The target is a pyridoxamine 5'-phosphate oxidase N-terminal domain-containing protein from Microthrix.

Target sequence: MAGNRRDQIRMSDDEQAEFLGGRRSMQVATHGKDGTIHLVAMWYGFEEGRPAFETFARSQKVANLRRDANITVLVEDGDSYETLRGVQIVGRAELIEEGDPRVIDIAESVVGRYIETSSAQERRAVAEAMSNKRAAVVVHADKVVTWDHHKLGGAY

Starting nanobody, numbered sequentially along the chain: QVQLVETGGGLVQAGGSLRLSCAASGNINSDYNNGWYRQAPGKQRELVAAIFVGGIPFYADSVQGRFTISRDNAKNAVYLQMNSLTPEDTAVYFCNAMNQNLDTRGPRHNYWGQGTQVTVSS

Here is the predicted structure of the unmutated complex.
């Protein structure tokens, strides 16, 4: 595993999938009208392996994405230098409009990750209740940057 | 930082009603999903009702039409109205608040009350 530090701490595809599959929030950055950056934390799920989230159809982030589909997301954890981990995805948002059945599908993925339910039927029903007045966003990656400082092996 | 305190539990005869209240020491308004769970002795904790940020309420099949969840953001409180109670509703009821905009791994962002006992006699 010799090489530069960036190569040493990079996650494999399997490690990325495992990390993103954990119970964490996703920071979502979108472009506001005047060049400002709108940044919020979101619960997220997946559509066919792509990070996805649901949000109010009339929210600022949806308005931003209608105007400019560029999106950057970050999932990270760690409370010391030796434990930092992260996955940053720079890419394009696919907007799934309110009323599209994919909104409930994405909401069900989110519910399964964050809300305790007793069955698949209950998970679906909770997702339906949660999806009222919501759109969904699917992140299509252009560039993925990762780090896992546990791989430094205590070299610091 | 949020502390949740449930009140309103007690003993009631079958067919009766109770209203549970969940008072928060911190702000649980627009950023939190709220739920009521219950746990009977020897059983797993189950979701009874939930109210989501901007969503409509959810009810478990076993309580649909009998229970109503509501939230008063001005009072920073969540309620569960329980009507037509049966002995099968006997359990400890827990209020839950979970911030959907923050990391849910830590205790600061996923809060549970201590629980309140509801006992329904036949």
């Amino acid at each position: 595993m010799a090489g530069n530090r960036r190569d040493q701490i990079r996650m494999s595809d399997d490690e990325q999938a495992e990390f993103l599959g954990g119970r964490r929030s996703m920071q979502v950055a979108t472009h506001g009208k005047d060049g400002t950056i709108h940044l919020v934390a979101m619960w997220y799920g997946f559509e066919e392996g792509r990070p996805a989230f649901e949000t109010f159809a009339r929210s600022q982030k949806v308005a931003n994405l209608r105007r400019d589909a560029n999106i950057t997301v970050l999932v990270e954890d760690g409370d010391s230098y030796e434990t930092l981990r992260g996955v940053q995805i720079v890419g394009r948002a696919e907007l799934i409009e309110e009323g599209d059945p994919r909104v409930i599908d994405i909401a069900e993925s989110v519910v399964g990750r964050y809300i305790e339910t007793s069955s698949a039927q209950e998970r679906r029903a909770v997702a339906e209740a949660m999806s009222n007045k919501r759109a969904a966003v699917v992140v299509h990656a252009d560039k993925v940057v990762t780090w896992d400082h546990h791989k430094l092996g205590g070299a610091y | 930082q949020v502390q949740l305190v449930e009140t309103g539990g007690g003993l009631v005869q079958a067919g009766g009603s109770l209203r549970l209240s969940c008072a928060a020491s911190g702000n649980i308004n627009s950023d939190y999903n709220n739920g009521w769970y219950r746990q009977a002795p020897g059983k797993q904790r189950e979701l009874v009702a939930a109210i989501f940020v901007g969503g409509i309420p959810f009810y478990a099949d076993s309580v649909q039409g009998r229970f109503t969840i509501s939230r008063d953001n001005a009072k920073n409180a969540v309620y569960l109205q329980m009507n037509s109670l049966t002995p099968e509703d006997t359990a400890v009821y827990f209020c839950n608040a979970m911030n959907q905009n923050l990391d849910t791994r830590g205790p600061r962002h996923n809060y549970w009350g201590q629980g309140t006992q509801v006992t329904v006699s036949s």

Every structure and binding effect described here is computed, not measured.

## Mutant 1: N101E and N110D

Is the effect of N101E with N110D on the starting design's affinity positive, negative, or null?

Prediction: Positive. This mutant becomes the incumbent, the best design so far, on which further edits are made.

In the binder's CDR3 loop, Asn101 only grazes the target's Ala41 and Met42, and Asn110 grazes its Arg23. Glu101 now rests against Met42, hydrogen-bonds to the target's Thr55 and forms a salt bridge with its Lys61, while Asp110 pairs with Arg23. Matching acids to these positive charges probably helps, though neither edit can claim the gain alone. Elsewhere, the binder's Gln100 gains a hydrogen bond to the target's Glu54, and its Val53 loses one to the target's Arg134.

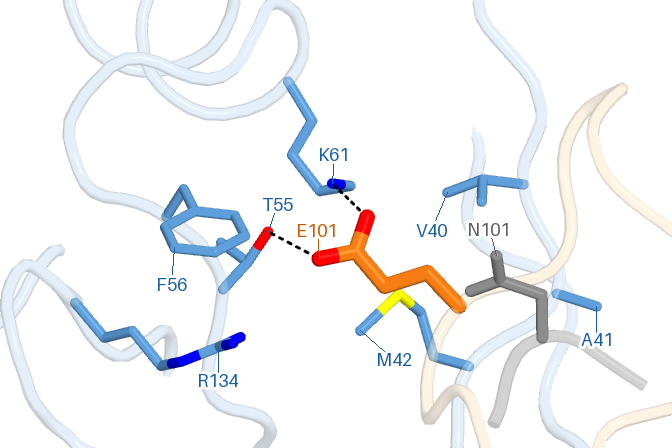
N101E near the target's Met42, Thr55 and Lys61, with the old side chain gray, the new one orange and target residues blue. In every panel, a dashed line is a polar contact in that particular model; the discussion ignores those that don't recur across predictions.

## Mutant 2: F52P and F58I

Does F52P with F58I affect how the binder binds the target?

Prediction: It seems to, and binding weakens greatly.

In the incumbent's CDR2, Phe52 lies against the target's Val126, Ala129 and Met130, and Phe58 against its Glu122, Ala125 and Val126. The mutant has no reliable docked position. Smaller side chains plausibly leave this largely nonpolar helical surface poorly covered, and proline may also distort the loop.

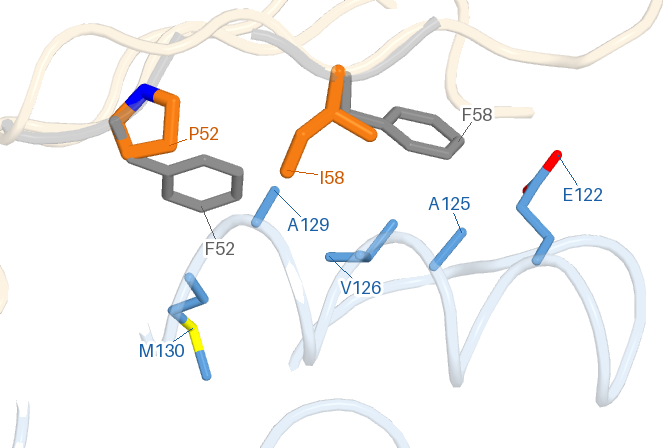
F52P and F58I, overlaid on the incumbent's pose, near the target's Ala125, Val126 and Met130.

## Mutant 3: F52Y and G55Y

How does the F52Y, G55Y mutant compare with the incumbent in affinity?

Prediction: It falls far short.

The mutant cannot be placed on the target with any certainty. Tyr52 brings a hydroxyl to the nonpolar patch that Phe52 covers, while Tyr55 adds a large ring where glycine just brushes the target's Ala129 and Asn132. Either could disturb the fit of CDR2.

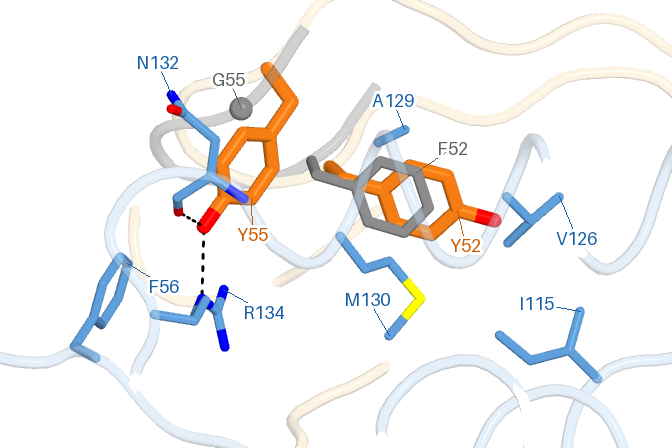
F52Y and G55Y near the target's Val126, Ala129, Met130 and Asn132.

## Mutant 4: G54S and E101M

Would the G54S, E101M mutant outcompete the incumbent for the target?

Prediction: No, plausibly it would lose by a wide margin.

The binder's Gly54 hydrogen-bonds through its backbone to the target's Asn132, and Glu101 engages the target's Thr55 and Lys61. No dependable complex emerges for the mutant. Methionine cannot form the salt bridge, which is a likely cost, but the serine's share is unknown.

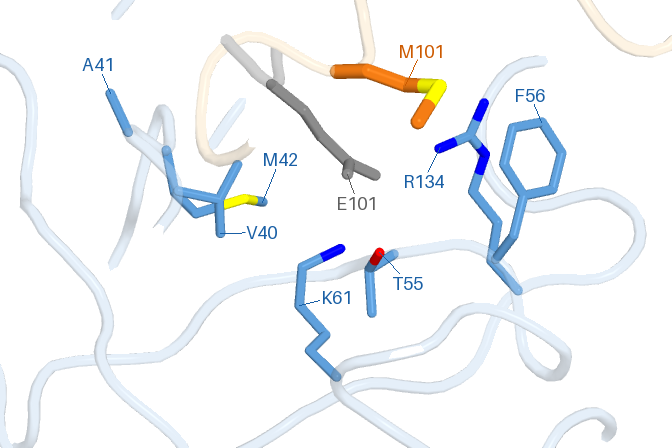
E101M, overlaid on the incumbent's pose, near the target's Met42, Thr55 and Lys61.

## Mutant 5: F52Y and Q100E

Is the effect of F52Y with Q100E on affinity positive, negative, or null?

Prediction: Strongly negative.

The incumbent's Gln100 makes a backbone-to-backbone hydrogen bond with the target's Trp43, nestles among Trp43, Glu54 and Met130, and hydrogen-bonds to Glu54. The mutant's placement is uncertain. Glutamate here would face another acid and may be repelled, although the accompanying Tyr52 could also be responsible.

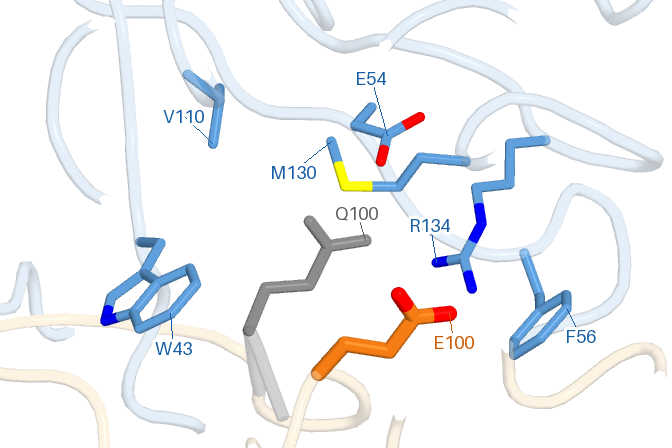
Q100E, overlaid on the incumbent's pose, near the target's Trp43, Glu54 and Met130.

## Mutant 6: G54D

Does G54D affect how the binder binds the target?

Prediction: It seems to, and binding improves. This mutant becomes the incumbent, carrying G54D forward with N101E and N110D.

Asp54 hydrogen-bonds to the target's Asn132, which glycine reaches only through its backbone. A short polar side chain appears to suit this amide neighbour. Framework contacts may contribute too: the binder's Arg45 settles against the target's Glu116, Leu47 forms a backbone hydrogen bond with that same glutamate, and Glu46 hydrogen-bonds to the target's Ser118. The binder's His109 loses a hydrogen bond to Trp43.

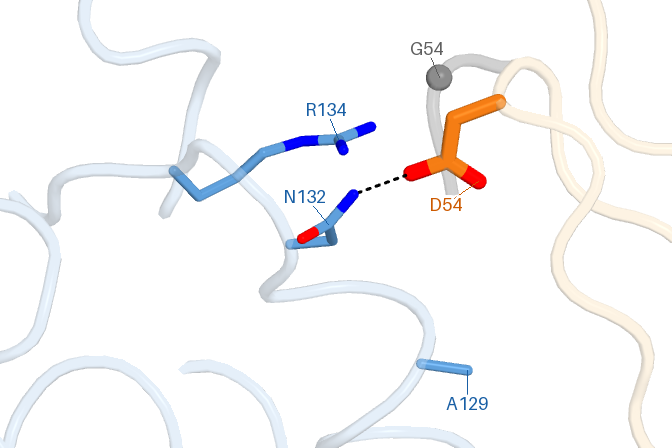
G54D near the target's Ala129, Asn132 and Arg134.

## Mutant 7: I56V and Q100P

How does the I56V, Q100P mutant compare with the incumbent in affinity?

Prediction: It falls well below the incumbent.

The binder shifts on the target. Ile56 leans on the target's Ala129 and Asn132, and Gln100 on its Trp43, Glu54 and Met130, but neither replacement keeps a lasting contact. The binder's Asp110 also leaves Trp43. Proline lacks both a backbone NH and glutamine's side-chain amide, so lost hydrogen bonding is a plausible cause.

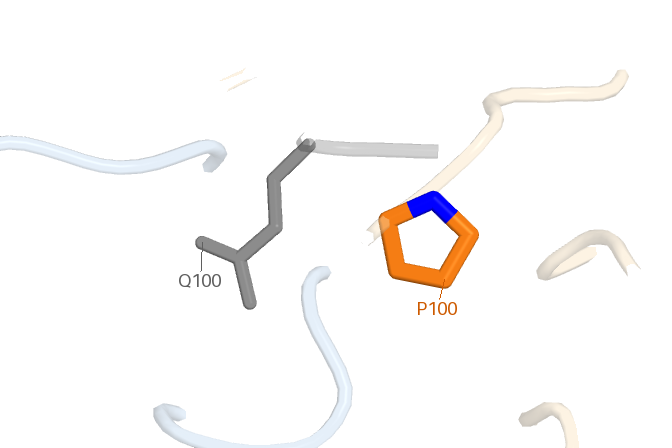
Q100P, with the old binder overlaid on the new pose and no target residue close enough to draw.

## Mutant 8: F58Y

Would the F58Y mutant outcompete the incumbent for the target?

Prediction: No, plausibly it would lose heavily.

One added hydroxyl is enough to leave the binding arrangement unresolved. Phe58 sits against the target's Glu122, Ala125 and Val126, and this spot may have too little room, or no well-placed partner, for a polar tip on the ring.

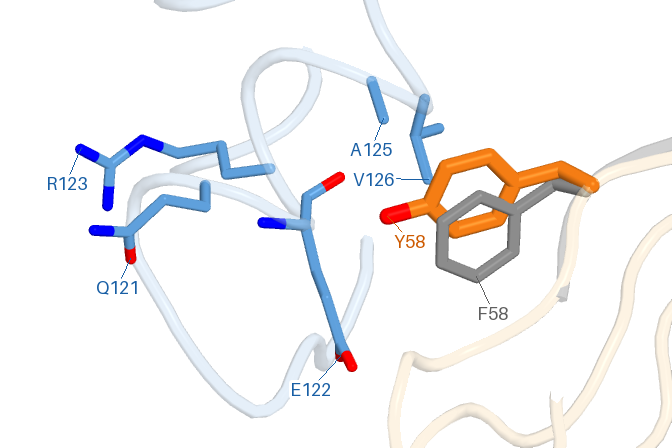
F58Y, overlaid on the incumbent's pose, near the target's Glu122, Ala125 and Val126.

## Mutant 9: V53P

Is the effect of V53P on affinity positive, negative, or null?

Prediction: Negative.

In CDR2, Val53 only skims the target's Phe56, and Pro53 skims its Arg134 instead. Such light contacts explain little. The binder's Met98 also loses touch with the target's Met130, so the cost may be indirect.

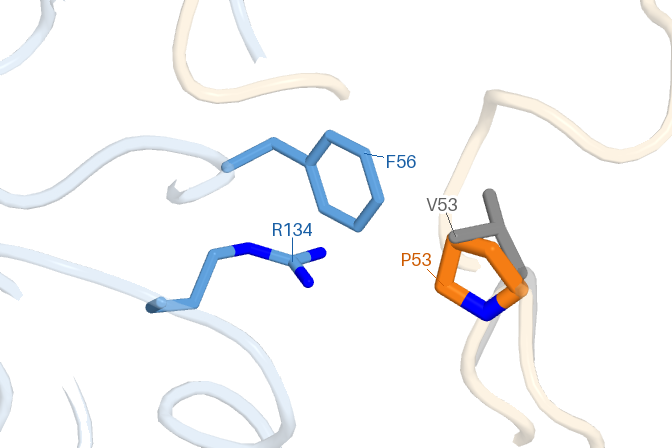
V53P near the target's Phe56 and Arg134.

## Mutant 10: F58N

Does F58N affect how the binder binds the target?

Prediction: It seems to, and binding weakens sharply.

No trustworthy pose is found. Asparagine is small and polar, a poor substitute for a ring covering the target's Ala125 and Val126. Taken with the tyrosine result, this suggests that position 58 needs both nonpolar surface and a close fit.

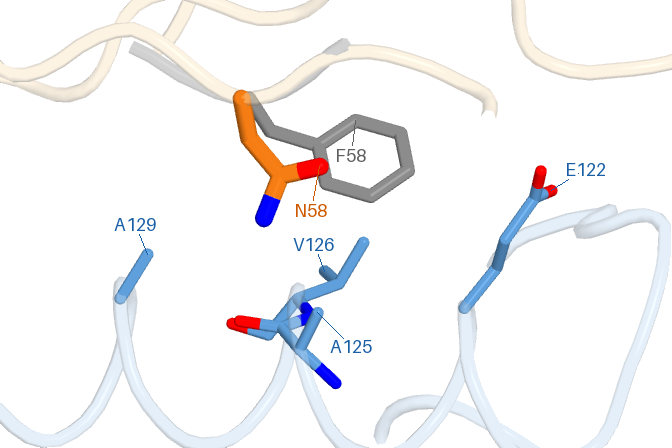
F58N, overlaid on the incumbent's pose, near the target's Glu122, Ala125 and Val126.

## Mutant 11: Q100R and D110N

How does the Q100R, D110N mutant compare with the incumbent in affinity?

Prediction: It trails by a long way.

The mutant docks in no convincing way. Asn110 gives up the charge that pairs Asp110 with the target's Arg23. Arg100 could in principle pair with the target's Glu54, but may be too long for glutamine's space beside Trp43 and Met130. The two effects cannot be separated.

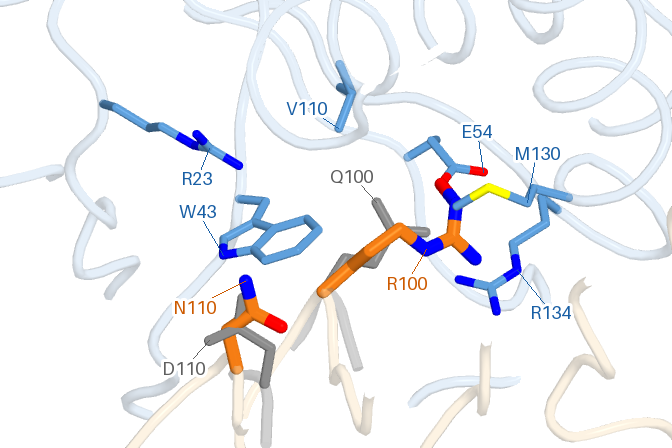
Q100R and D110N near the target's Arg23, Trp43, Glu54 and Met130.

## Mutant 12: V53P and M98F

Would the V53P, M98F mutant outcompete the incumbent for the target?

Prediction: Plausibly not, as they look evenly matched. The incumbent stays.

In CDR3, Met98 touches the target's Trp43 and Met130, whereas Phe98 touches Trp43 and Ile115. Pro53 has no persistent contact, and the binder's Gln100 no longer presses against the target's Glu54. Since V53P alone is unfavorable, phenylalanine may be compensating for it.

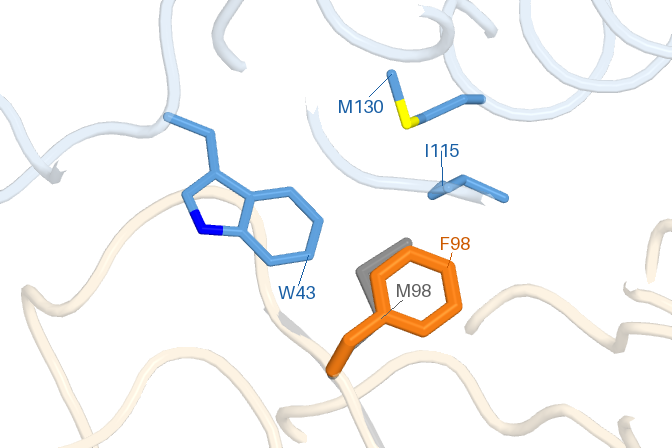
M98F near the target's Trp43, Ile115 and Met130.

## Mutant 13: I56V

Is the effect of I56V on affinity positive, negative, or null?

Prediction: Essentially null, so the edit is not kept.

Ile56 rests on the target's Ala129 and Asn132, while the shorter valine merely brushes Ala129. That extra contact seems dispensable, which points to Q100P as the main source of the loss in mutant 7.

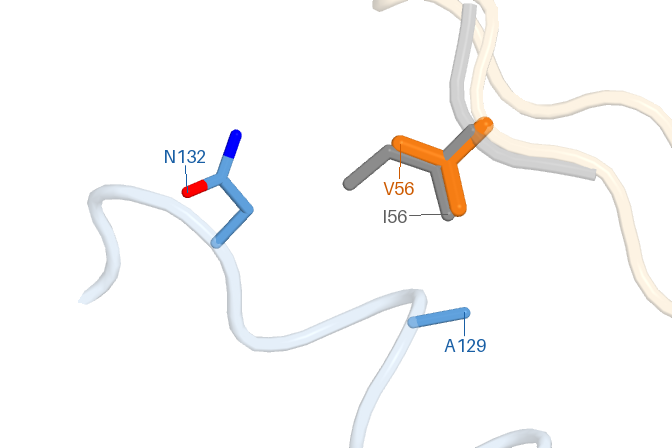
I56V near the target's Ala129 and Asn132.

## Mutant 14: Q100P and R105L

Does Q100P with R105L affect how the binder binds the target?

Prediction: It seems to, and binding becomes much weaker.

The complex is left ill-defined. Proline again removes the glutamine that links to the target's Trp43 and Glu54. Arg105, also in CDR3, has no regular partner on the target, but that does not establish that replacing it is harmless.

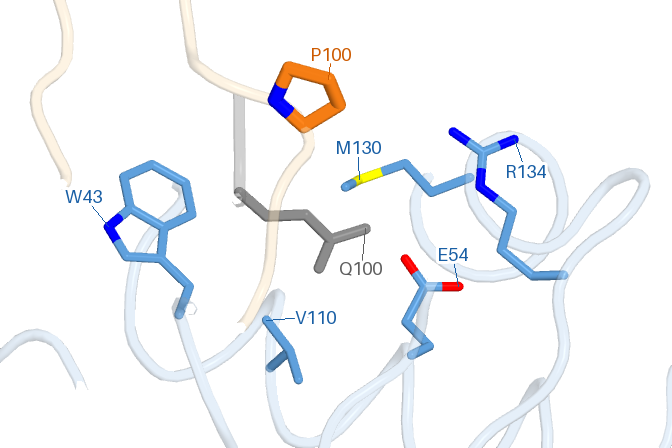
Q100P, overlaid on the incumbent's pose, near the target's Trp43, Glu54 and Met130.

## Mutant 15: M98F and N99A

How does the M98F, N99A mutant compare with the incumbent in affinity?

Prediction: It matches the incumbent closely and does not replace it.

Phe98 again keeps the target's Trp43 and trades Met130 for Ile115. Ala99 lightly touches Trp43, where Asn99 holds no consistent contact, and the binder's Asp110 slips off that tryptophan. These nonpolar neighbours appear to accept either methionine or phenylalanine at position 98.

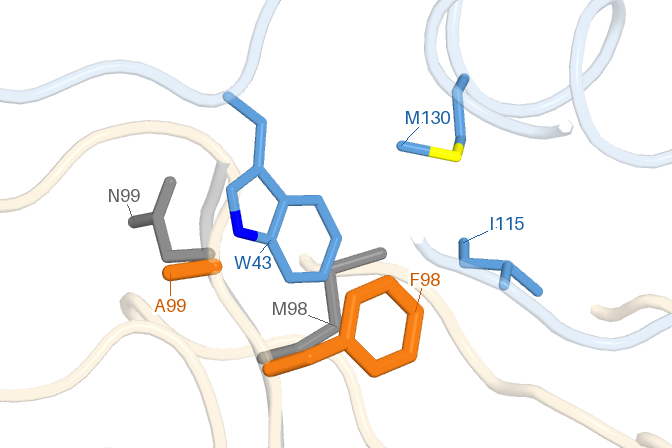
M98F and N99A near the target's Trp43, Ile115 and Met130.

## Mutant 16: F58Y and Q100P

Would the F58Y, Q100P mutant outcompete the incumbent for the target?

Prediction: No, plausibly it would finish far behind.

The mutant finds no credible position. The edits disturb both the CDR2 ring on the target's Ala125 and Val126 and the CDR3 link to its Trp43 and Glu54. F58Y is already very costly alone, so this adds little evidence about proline.

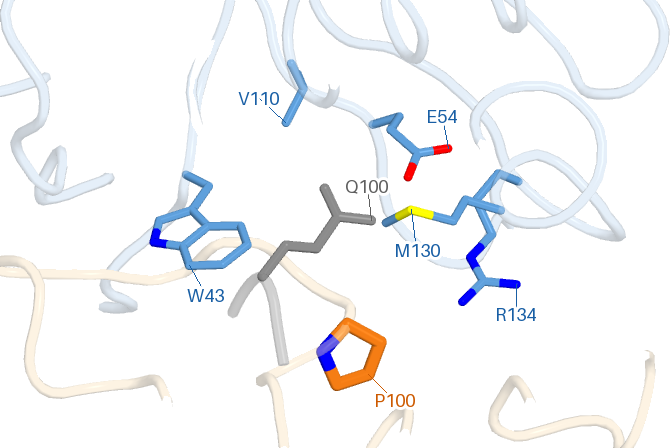
Q100P, overlaid on the incumbent's pose, near the target's Trp43, Glu54 and Met130.

## Mutant 17: R105L

Is the effect of R105L on affinity positive, negative, or null?

Prediction: Negative, and by a large amount.

The binder's placement becomes unreliable even though Arg105 has no stable contact to lose, so the contacts do not explain this result. Arginine might support the shape of CDR3. It also follows that the loss in mutant 14 cannot be assigned to Q100P alone.

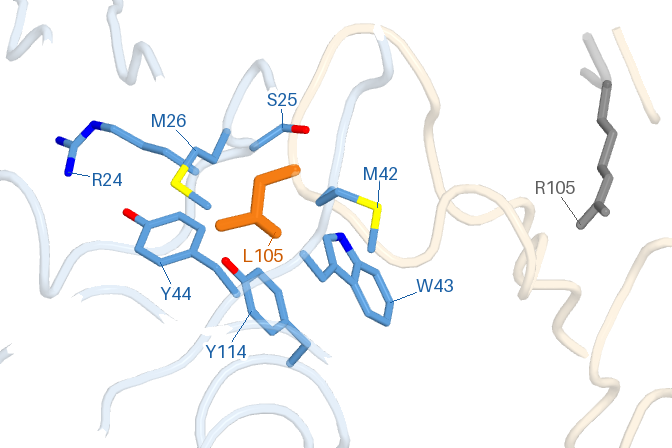
R105L, overlaid on the incumbent's pose, near the target's Ser25, Met42 and Trp43.

## Mutant 18: E101G

Does E101G affect how the binder binds the target?

Prediction: It seems to, and binding weakens severely.

Glu101 lies along the target's Val40 and Met42, hydrogen-bonds to Thr55 and pairs with Lys61. Glycine has no side chain for any of this and may loosen the loop, and no clear pose remains. Together with mutant 4, this suggests that the polar end of glutamate matters as well as its length.

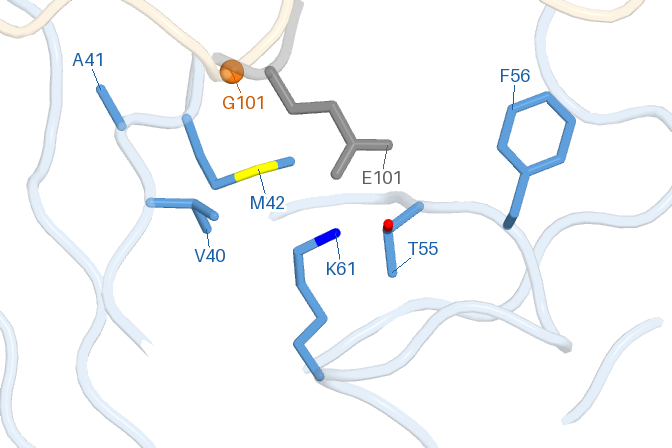
E101G near the target's Val40, Met42, Thr55 and Lys61.

## What the target wants

The best design overall is mutant 6, carrying G54D, N101E and N110D. It is predicted to bind far better than the starting nanobody, with a confidently modelled interface.

Final sequence: QVQLVETGGGLVQAGGSLRLSCAASGNINSDYNNGWYRQAPGKQRELVAAIFVDGIPFYADSVQGRFTISRDNAKNAVYLQMNSLTPEDTAVYFCNAMNQELDTRGPRHDYWGQGTQVTVSS

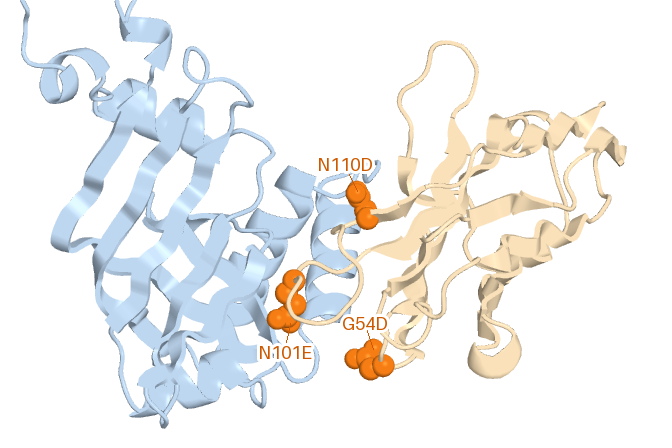
The final complex, with the target pale blue, the binder pale orange and side chains that differ from the start as orange spheres.

In CDR3, the predictions favor glutamate at 101 for the target's Lys61 and Thr55, and aspartate at 110 for its Arg23, although these were introduced together. They favor glutamine at 100, beside the target's Trp43 and Glu54, and accept methionine or phenylalanine at 98. The binder's Leu102 and His109 add contacts along the target's Ala41 to Trp43, but were never varied.

In CDR2, they favor phenylalanine at 52 and 58 over the target's helical surface from Glu122 to Met130, with firmer evidence for 58, since 52 was never edited alone. Aspartate at 54 suits the target's Asn132, and either isoleucine or valine serves at 56. Framework residues 45 to 47, also unvaried, engage the target's Glu116 and Ser118.

The predictions argue against tyrosine or asparagine at 58, glycine at 101, leucine at 105 and, on its own, proline at 53. On the evidence of paired edits, they also discourage replacing Phe52 or putting proline or a charged residue in place of Gln100.